Biochemist: The target is a TetR family transcriptional regulator from Actinomycetota.

Target sequence: MRTPQQERSRATQQRLLDATVECLIEHGWSGTTTTLVAEKAGVSRGAQLHHYPTKAALVLAAVEHLAGRRAAEIRAEAASLPVRRLDRIVALLATAFTGPLYVAALEVWVAARTDPPLRAALVPLEARVGRELHRLAVDLLGADETQPGVRETVQATLDLLRGLGVANLLSDDGPRRRRILATWTANLATVLRPA

Starting nanobody, numbered sequentially along the chain: EVQLLESGGGLVQPGGSLRLSCAASGRTDYIYSMAWFRQAPGKERELVSEIYGFGITNYADSVKGRFTISRDNSKNTLYLQMNSLKPEDTAVYYCNARGSYWGKPKTYWGQGTLVTVSS

The predicted pose of the binder on its target:
Amino acid sequence: MRTPQQERSRATQQRLLDATVECLIEHGWSGTTTTLVAEKAGVSRGAQLHHYPTKAALVLAAVEHLAGRRAAEIRAEAASLPVRRLDRIVALLATAFTGPLYVAALEVWVAARTDPPLRAALVPLEARVGRELHRLAVDLLGADETQPGVRETVQATLDLLRGLGVANLLSDDGPRRRRILATWTANLATVLRPA
Amino acid sequence: EVQLLESGGGLVQPGGSLRLSCAASGRTDYIYSMAWFRQAPGKERELVSEIYGFGITNYADSVKGRFTISRDNSKNTLYLQMNSLKPEDTAVYYCNARGSYWGKPKTYWGQGTLVTVSS
């Protein structure tokens, strides 16, 4: 059980992270400042600096925090499905690679290429988020990764969805993407057959 | 906040066609799926069709092959093309959107548009 001080600190962290993603969506990476975030969160500058002393620390924590929430939402939705059809699971996983959180993550990822302090902080975050997303996919797909090729197929599925998310930024070609995913889901079914 | 406004309902003969539209406005960037539901008099609201990101679609068995769901993201508009209409398709059709607003699930409904299939 958390102490009252730990609960207040966690609530402040949560307000800061939520405000950060709002700022990223409204203003982009370059338009987001820690001052703007503290203001939007209703948190003093001192408290903001205590929890997240830099823009990079704040933004990366926000992306990881909301990625975790999104993963939990996807798990809950999958659990409520009356039948766990493979095409429905792929559709749910695909939602992790659309929308403003994904766009914000891409902006940070690109910025990190030429920003060594940001890159140093991003690499371990990407490892953690990647492992969590992979675990989510394994669980939802019912994948047995002790079987040959299954782990790589799960990795390929996530990479395909990520790439479609990038393609979706510039064009809205739902019929083409639907056909790609239908073909891949059929192949995925042959790899994931129960033992 | 998201607002959904349906249009395109009306009276049509059996075997005819209608196209429903649902205009979405507000913070639609948080929406990850849209759908059409329908409710006939005295019956429960049922899913007709849904569309997810990347154009993944799902249809109720009763409409498969006759109805086509599509989405125009440039206009923030969801469509339902209804062909080969039957009297049992008579219902109020509702637009539905589901999103994730800052880690919290949100569901939005339109007001509905009436479709009557009758001789």

Structural biologist: Every structure and binding outcome here is computed rather than measured.

Biochemist: Would the nanobody bind better or worse after p.Tyr30Ser+p.Phe54Leu+p.Pro105Thr?

Structural biologist: Much worse, the prediction says. In the starting binder, CDR1's Tyr30 rests against target Ile25 and Pro100, and CDR3's Pro105 against target Glu73. CDR2's Phe54 fills a largely nonpolar target pocket that includes Ala94, Leu161, Leu164 and Leu181. Losing two aromatic rings may cost too much packing, but the variant cannot be placed reliably. The start remains the running best.

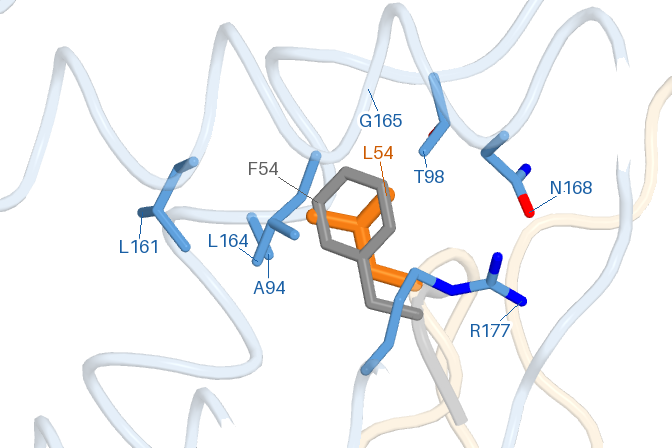
Close-up of p.Phe54Leu near target Ala94, Leu161 and Leu164, with the old side chain gray, the new one orange and target residues blue. Each close-up shows one of several predicted models, with close polar atoms joined by dashes; the description keeps to bonds found in a majority of the models.

Biochemist: I'm tempted to drop p.Asn58Phe+p.Tyr101His from the panel. Would that mean missing a better binder?

Structural biologist: Yes, keep it; predicted binding is far stronger, making this the running best. In CDR2, Asn58 hydrogen-bonds to target Arg85 and touches Arg88. Phe58 gives up that bond and lies across target Asp87, Arg88 and Ala91, whose carbon-rich portions may suit a ring. Binder Tyr52 also loses its hold on target Glu77 and Leu92. CDR3 position 101 makes no lasting contact either way, so Phe58 is the likelier contributor, though it isn't tested alone.

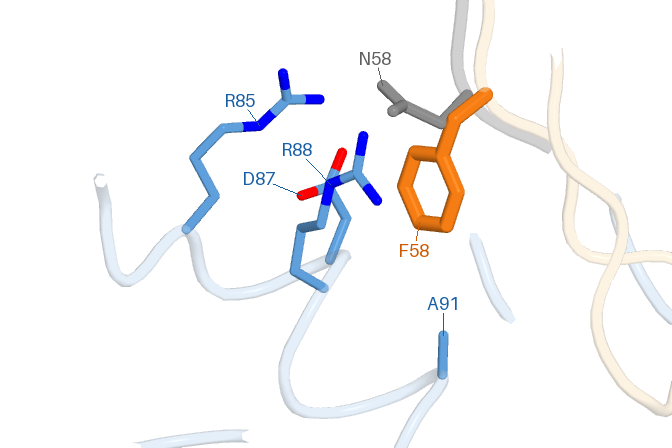
Close-up of p.Asn58Phe with target Arg85, Asp87, Arg88 and Ala91.

Biochemist: Is it true that p.Tyr30Glu+p.Tyr32Glu+p.Gly53Thr+p.Gly103Tyr would leave binding unaffected?

Structural biologist: No, predicted binding drops sharply, so we keep the running best. Its Tyr30 touches target Pro100, while Tyr32 lies against target Arg70 and Thr95 and hydrogen-bonds to Glu77. A glutamate there could repel Glu77. Binder Gly53 grazes target Thr98 and Gly103 bonds through its backbone to target Glu73, so both may have little room. With no dependable model of the variant, these are guesses.

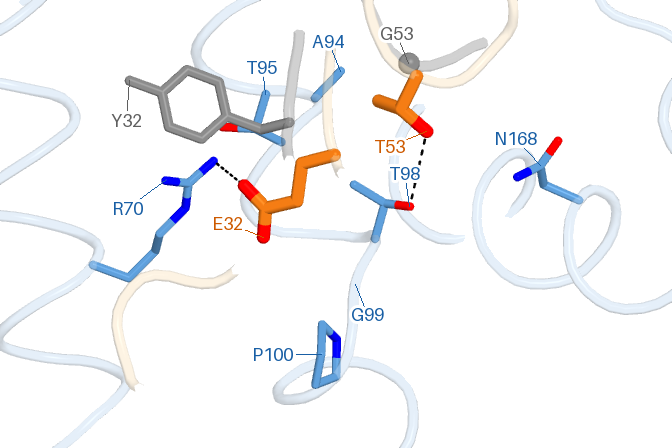
Close-up of p.Tyr32Glu+p.Gly53Thr with target Arg70, Thr95 and Thr98.

Biochemist: Tell me whether p.Phe54Leu+p.Trp102Phe gains or loses affinity.

Structural biologist: Neither; predicted affinity is about the same, and the running best stands. Binder Leu54 keeps target Ala94, Thr98, Leu164, Asn168 and Leu181, but lacks phenylalanine's reach to Leu161 and Gly165. In CDR3, Phe102 retains tryptophan's contacts with target Asp18, Val21 and Leu66, adds Glu22 and loses a backbone hydrogen bond to Arg69. Both sites seem to tolerate smaller hydrophobic residues.

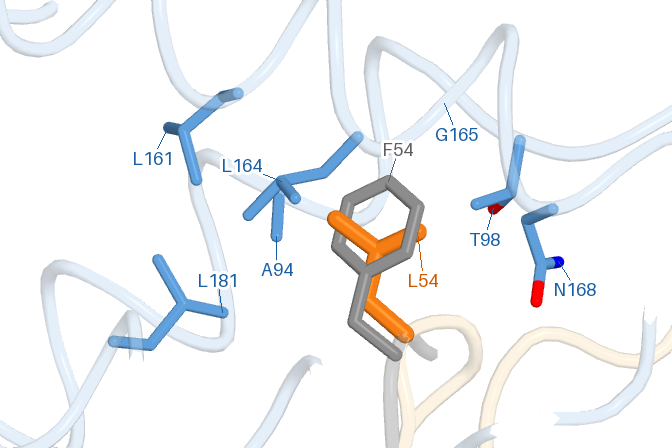
Close-up of p.Phe54Leu with target Ala94, Thr98, Leu164 and Leu181.

Biochemist: What's the binding verdict on p.Tyr32Ile+p.Tyr52Arg+p.Gly103Tyr?

Structural biologist: Unfavorable: much weaker predicted binding, so none is kept. Isoleucine cannot make binder Tyr32's hydrogen bond to target Glu77. Replacing binder Tyr52 puts a charge beside nonpolar target Ala91, and Tyr103 again adds bulk at a CDR3 glycine. Any could matter, as the variant's position is too uncertain to read.

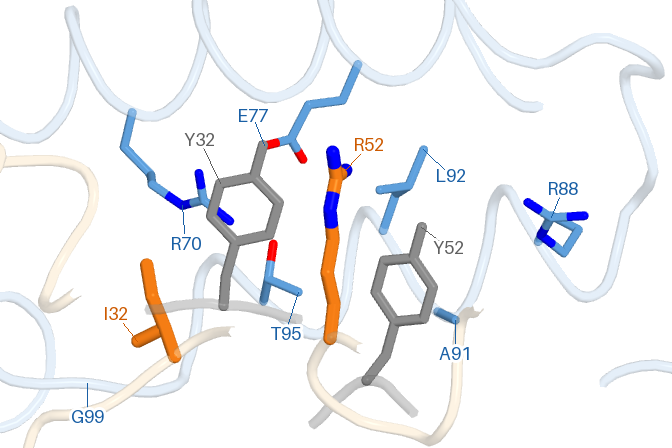
Close-up of p.Tyr52Arg+p.Tyr32Ile with target Glu77, Ala91 and Thr95.

Biochemist: Would binding be better or worse after p.Phe54Leu+p.Thr57Ile+p.Trp102Leu?

Structural biologist: Better, by the prediction, and this becomes the running best. In CDR2, Thr57 only brushes target Arg178, whereas Ile57 settles against it, plausibly along its aliphatic stem. Binder Leu102 keeps target Asp18 and Val21 but loses Leu66 and the Arg69 bond, while binder Pro105 regains target Glu73. Leu54 sits as in the neutral fourth round, which points to Ile57, Leu102 or both.

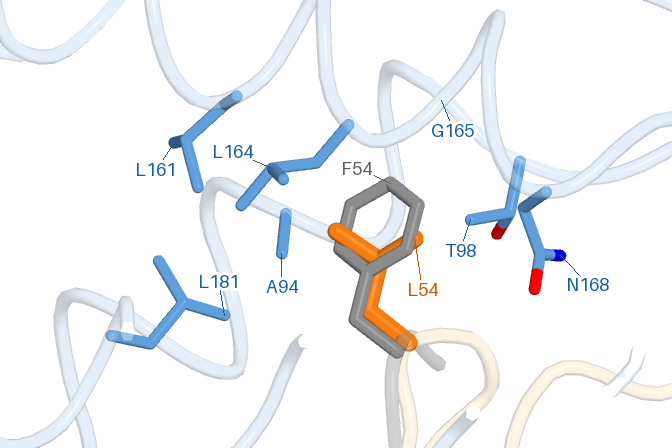
Close-up of p.Phe54Leu with target Ala94, Leu164, Asn168 and Leu181.

Biochemist: Would dropping p.Ser33Arg+p.Ile56Pro+p.Lys104Arg+p.Pro105Thr mean missing a better binder?

Structural biologist: Yes, keep it; modelled binding improves, and all four join the running best. Binder Thr105 offers side-chain and backbone hydrogen bonds to target Glu73, which proline cannot donate. Pro56 retains isoleucine's contacts with target Ala91 and Leu181 and may stiffen CDR2. Binder Arg104 keeps lysine's backbone bond to Glu73, despite nearing the like charge of target Arg69, and position 33 stays out of steady contact. Elsewhere, binder Tyr30 and Leu54 gain hydrogen bonds to target Glu22 and Arg177 respectively. The credit can't be divided.

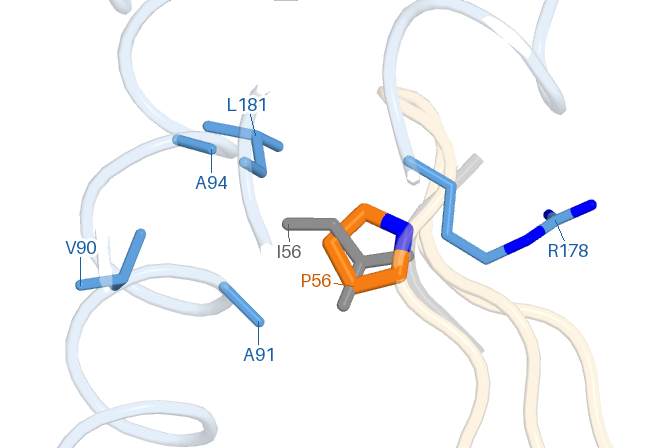
Close-up of p.Ile56Pro with target Ala91, Arg178 and Leu181.

Biochemist: Is it true that p.Glu50Ser+p.Gly55Leu+p.Arg98Phe would leave binding unaffected?

Structural biologist: No, computed binding falls steeply, and the set is discarded. It removes the salt bridges from binder Glu50 to target Arg88 and from binder Arg98 to target Glu77. Leucine might also crowd the spot where binder Gly55's backbone bonds to target Arg178. No trustworthy arrangement emerges to tell these apart.

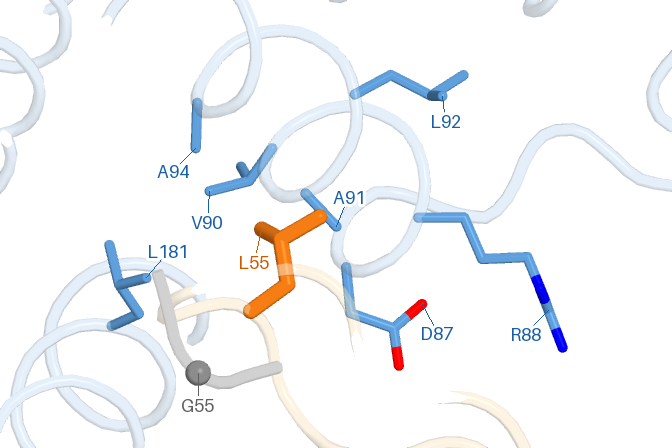
Close-up of p.Gly55Leu, with the variant superimposed on the earlier design's pose, near target Val90, Ala91 and Leu181.

Biochemist: Does p.Ile51Val+p.Tyr52Ala+p.Gly55Ile gain or lose affinity?

Structural biologist: It loses a great deal of predicted affinity, leaving the running best in place. Binder Ile51 has no lasting target contact, but Tyr52 covers target Ala91, Leu92 and Thr95, a helical surface alanine would probably leave bare. A branched residue at binder position 55 could disturb the backbone bond to target Arg178. The variant's placement is again unreliable.

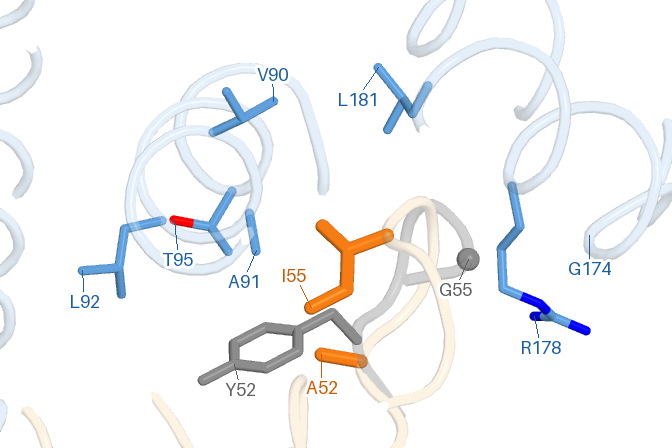
Close-up of p.Tyr52Ala+p.Gly55Ile with target Ala91, Leu92, Thr95 and Arg178.

Biochemist: What's the verdict on p.Asp29Asn+p.Tyr30Phe+p.Leu54Gly+p.Gly55Phe?

Structural biologist: Unfavorable: far weaker binding is expected, so nothing carries forward. Binder residues 29 and 30 still touch target Pro100, but Phe30 lacks the hydroxyl for target Glu22. Gly54 vacates leucine's pocket, bonding only through its backbone to target Arg178. Phe55 lies against target Ala91 and Arg178, while binder Pro56 loses Ala91 and Leu181, and Ile57 loses Arg178. I infer that moving the bulk along by one residue unseats CDR2.

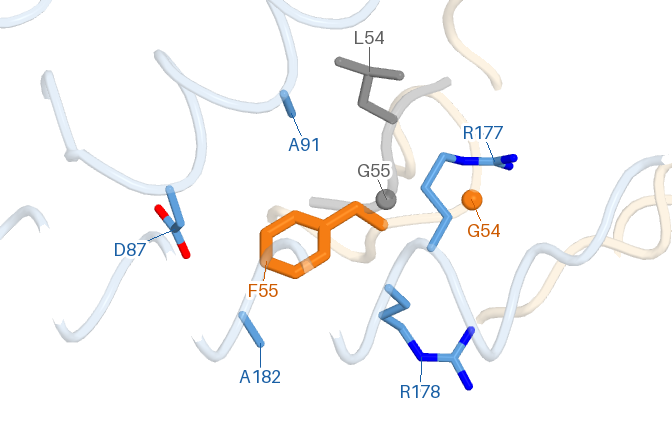
Close-up of p.Leu54Gly+p.Gly55Phe, with the old binder superimposed on the new pose, near target Ala91, Arg177 and Arg178.

Biochemist: Better or worse after p.Tyr52Ile+p.Ile57Gln?

Structural biologist: Much worse, apparently; the prediction favors the running best. Binder Ile52 keeps target Ala91 and Leu92 but trades Thr95 for Arg88. Gln57 still contacts target Arg178, though binder Gly55's bond to it disappears, as does Tyr30's to target Glu22. Isoleucine may be a poor substitute for a flat ring, or glutamine too polar for Arg178's stem.

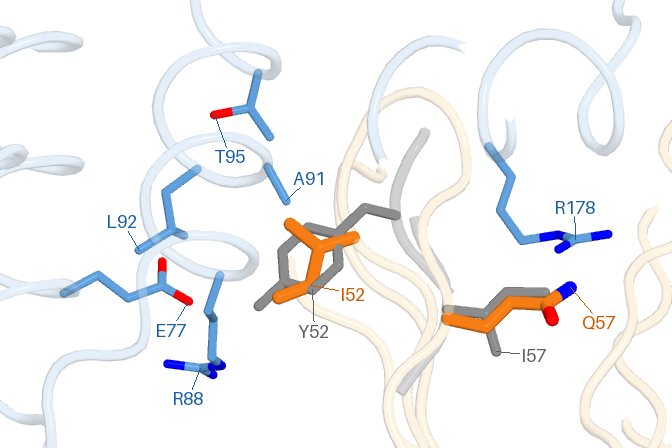
Close-up of p.Tyr52Ile+p.Ile57Gln with target Ala91, Leu92, Thr95 and Arg178.

Biochemist: I'm tempted to drop p.Ser100Asp+p.Leu102Arg+p.Gly103Ile. Would I miss a better binder?

Structural biologist: No, drop it; predicted binding declines. In CDR3, Asp100 swaps serine's hydrogen bond to target Glu73 for a salt bridge with Arg70. Arg102 leaves target Val21 and pairs with Glu22, while Ile103 reaches Leu17, Val21 and Leu66, which glycine did not. However, binder Tyr30 loses its Glu22 bond and Arg104 its Glu73 bond. The new contacts may not repay those losses and the cost of pulling charges out of water.

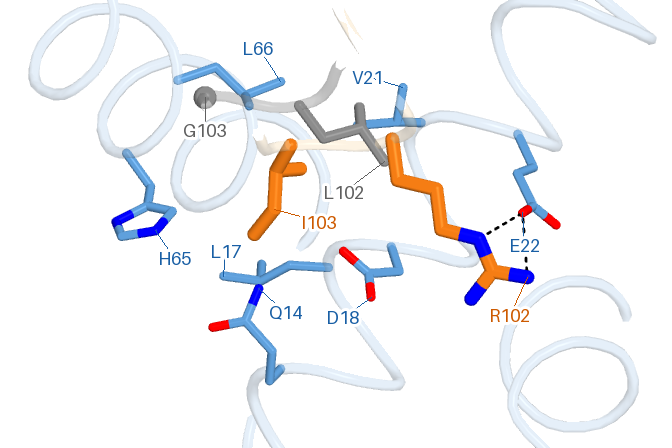
Close-up of p.Leu102Arg+p.Gly103Ile with target Asp18, Val21, Glu22 and Leu66.

Biochemist: Is it true that p.Glu50Trp+p.Leu54Ile would leave binding unaffected?

Structural biologist: No, predicted binding drops a long way, so neither stays. Binder Trp50 touches target Arg88 but cannot replace glutamate's salt bridge. Ile54 keeps leucine's pocket contacts, while binder Tyr52 loses target Leu92 and Tyr30 loses target Glu22. I suspect the missing charge pair, though isoleucine's different branching could contribute.

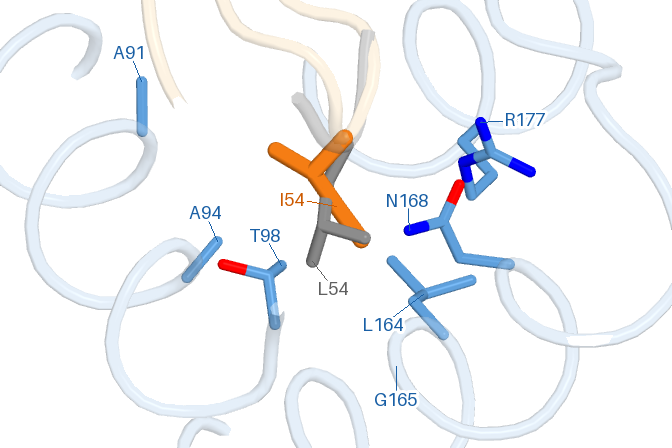
Close-up of p.Leu54Ile with target Ala94, Thr98, Leu164 and Asn168.

Biochemist: Tell me whether p.Leu54Phe+p.Phe58Asn gains or loses affinity.

Structural biologist: It loses heavily in the prediction, and the running best holds. Both replacements restore starting residues. Binder Phe54 reaches target Leu161 and Gly165 again but gives up Thr98 and Asn168. Asn58 recovers the bond to target Arg85 and loses Asp87 and Ala91. Since both leucine and phenylalanine serve at 54 in earlier rounds, the missing ring at 58 is the likelier cause.

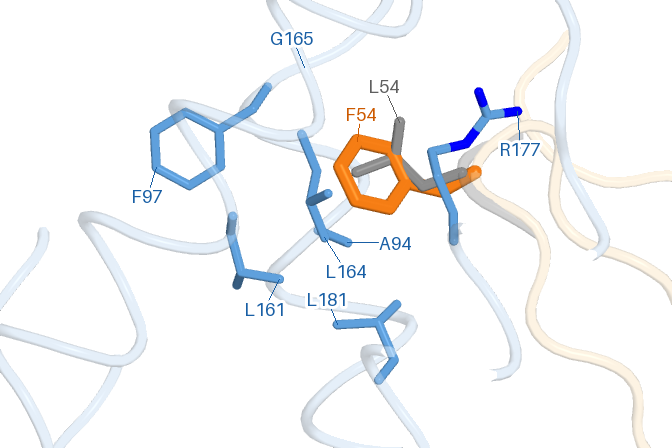
Close-up of p.Leu54Phe with target Ala94, Leu161, Leu164 and Gly165.

Biochemist: What's the binding verdict on p.Pro56Tyr+p.Gly103Arg+p.Thr105Asp?

Structural biologist: Unfavorable: weaker predicted binding, so we leave these out. Binder Tyr56 abandons target Leu181 for Asp87 and Arg88, and neighboring Phe58 loses Asp87. Binder Arg103 forms a salt bridge with target Asp18. Asp105 pairs with target Arg69 and Arg70, but sits near acidic Glu73 and Glu77 without threonine's side-chain bond. Repulsion and a disturbed CDR2 may outweigh the added salt bridges.

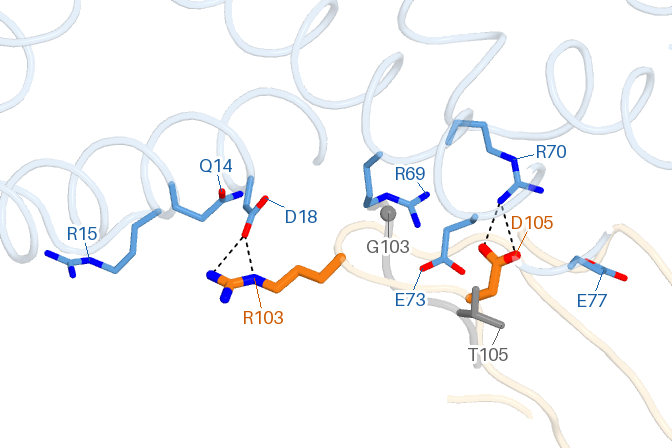
Close-up of p.Thr105Asp+p.Gly103Arg with target Asp18, Arg69, Arg70, Glu73 and Glu77.

Biochemist: Would it bind better or worse after p.Asp29Ser+p.Gly53Asp+p.Phe58Asn+p.Thr105Gly?

Structural biologist: Far worse, as modelled, so the running best is unchanged. Binder Ser29 loosens the contact with target Pro100, and Asp53, like glycine, only skims the surface around target Asn168. Asn58 loses phenylalanine's whole patch and merely grazes target Arg85. Binder Gly105 keeps just the backbone bond to target Glu73. The result again fits a preference for Phe58, without isolating it.

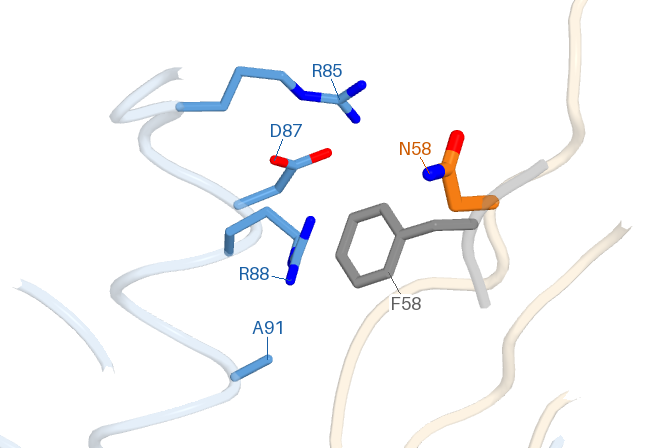
Close-up of p.Phe58Asn with target Arg85, Asp87, Arg88 and Ala91.

Biochemist: Which design comes out best overall?

Structural biologist: The one from round seven, which also carries the replacements from rounds two and six. Its interface is confidently modelled, and its predicted binding is far stronger than the start's.

Final sequence: EVQLLESGGGLVQPGGSLRLSCAASGRTDYIYRMAWFRQAPGKERELVSEIYGLGPIFYADSVKGRFTISRDNSKNTLYLQMNSLKPEDTAVYYCNARGSHLGRTKTYWGQGTLVTVSS

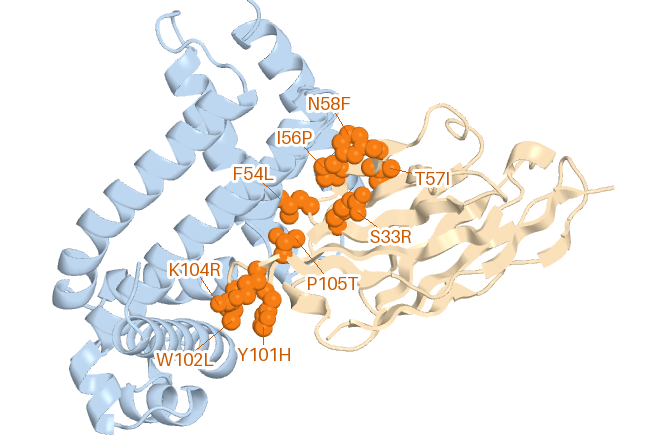
The whole final complex, with the target pale blue, the binder pale orange and side chains that differ from the start shown as orange spheres.

Biochemist: What does this target want from a binder?

Structural biologist: The predictions favor a hydrophobic CDR2. That means Tyr52 over target Ala91, Leu92 and Thr95, leucine or phenylalanine at 54 in the pocket by target Leu164, Ile57 against target Arg178, and especially Phe58 across target Asp87, Arg88 and Ala91. Glycine at 55 and compact, nonpolar proline at 56 complete the loop.

Around it, they favor matched polar partners: binder Glu50 for target Arg88, Tyr32 and Arg98 for target Glu77, Ser100 and Thr105 for target Glu73, and Tyr30 and Arg27 for target Glu22. Binder position 102 suits a hydrophobic residue, such as leucine, beside target Val21.

They disfavor bulk at binder positions 55 and 103, an empty pocket at 54, and losing the tyrosines or established salt bridges. Extra charge pairs in CDR3 bring no predicted gain in the combinations tried. Because every round combines replacements, each single-position preference remains an inference.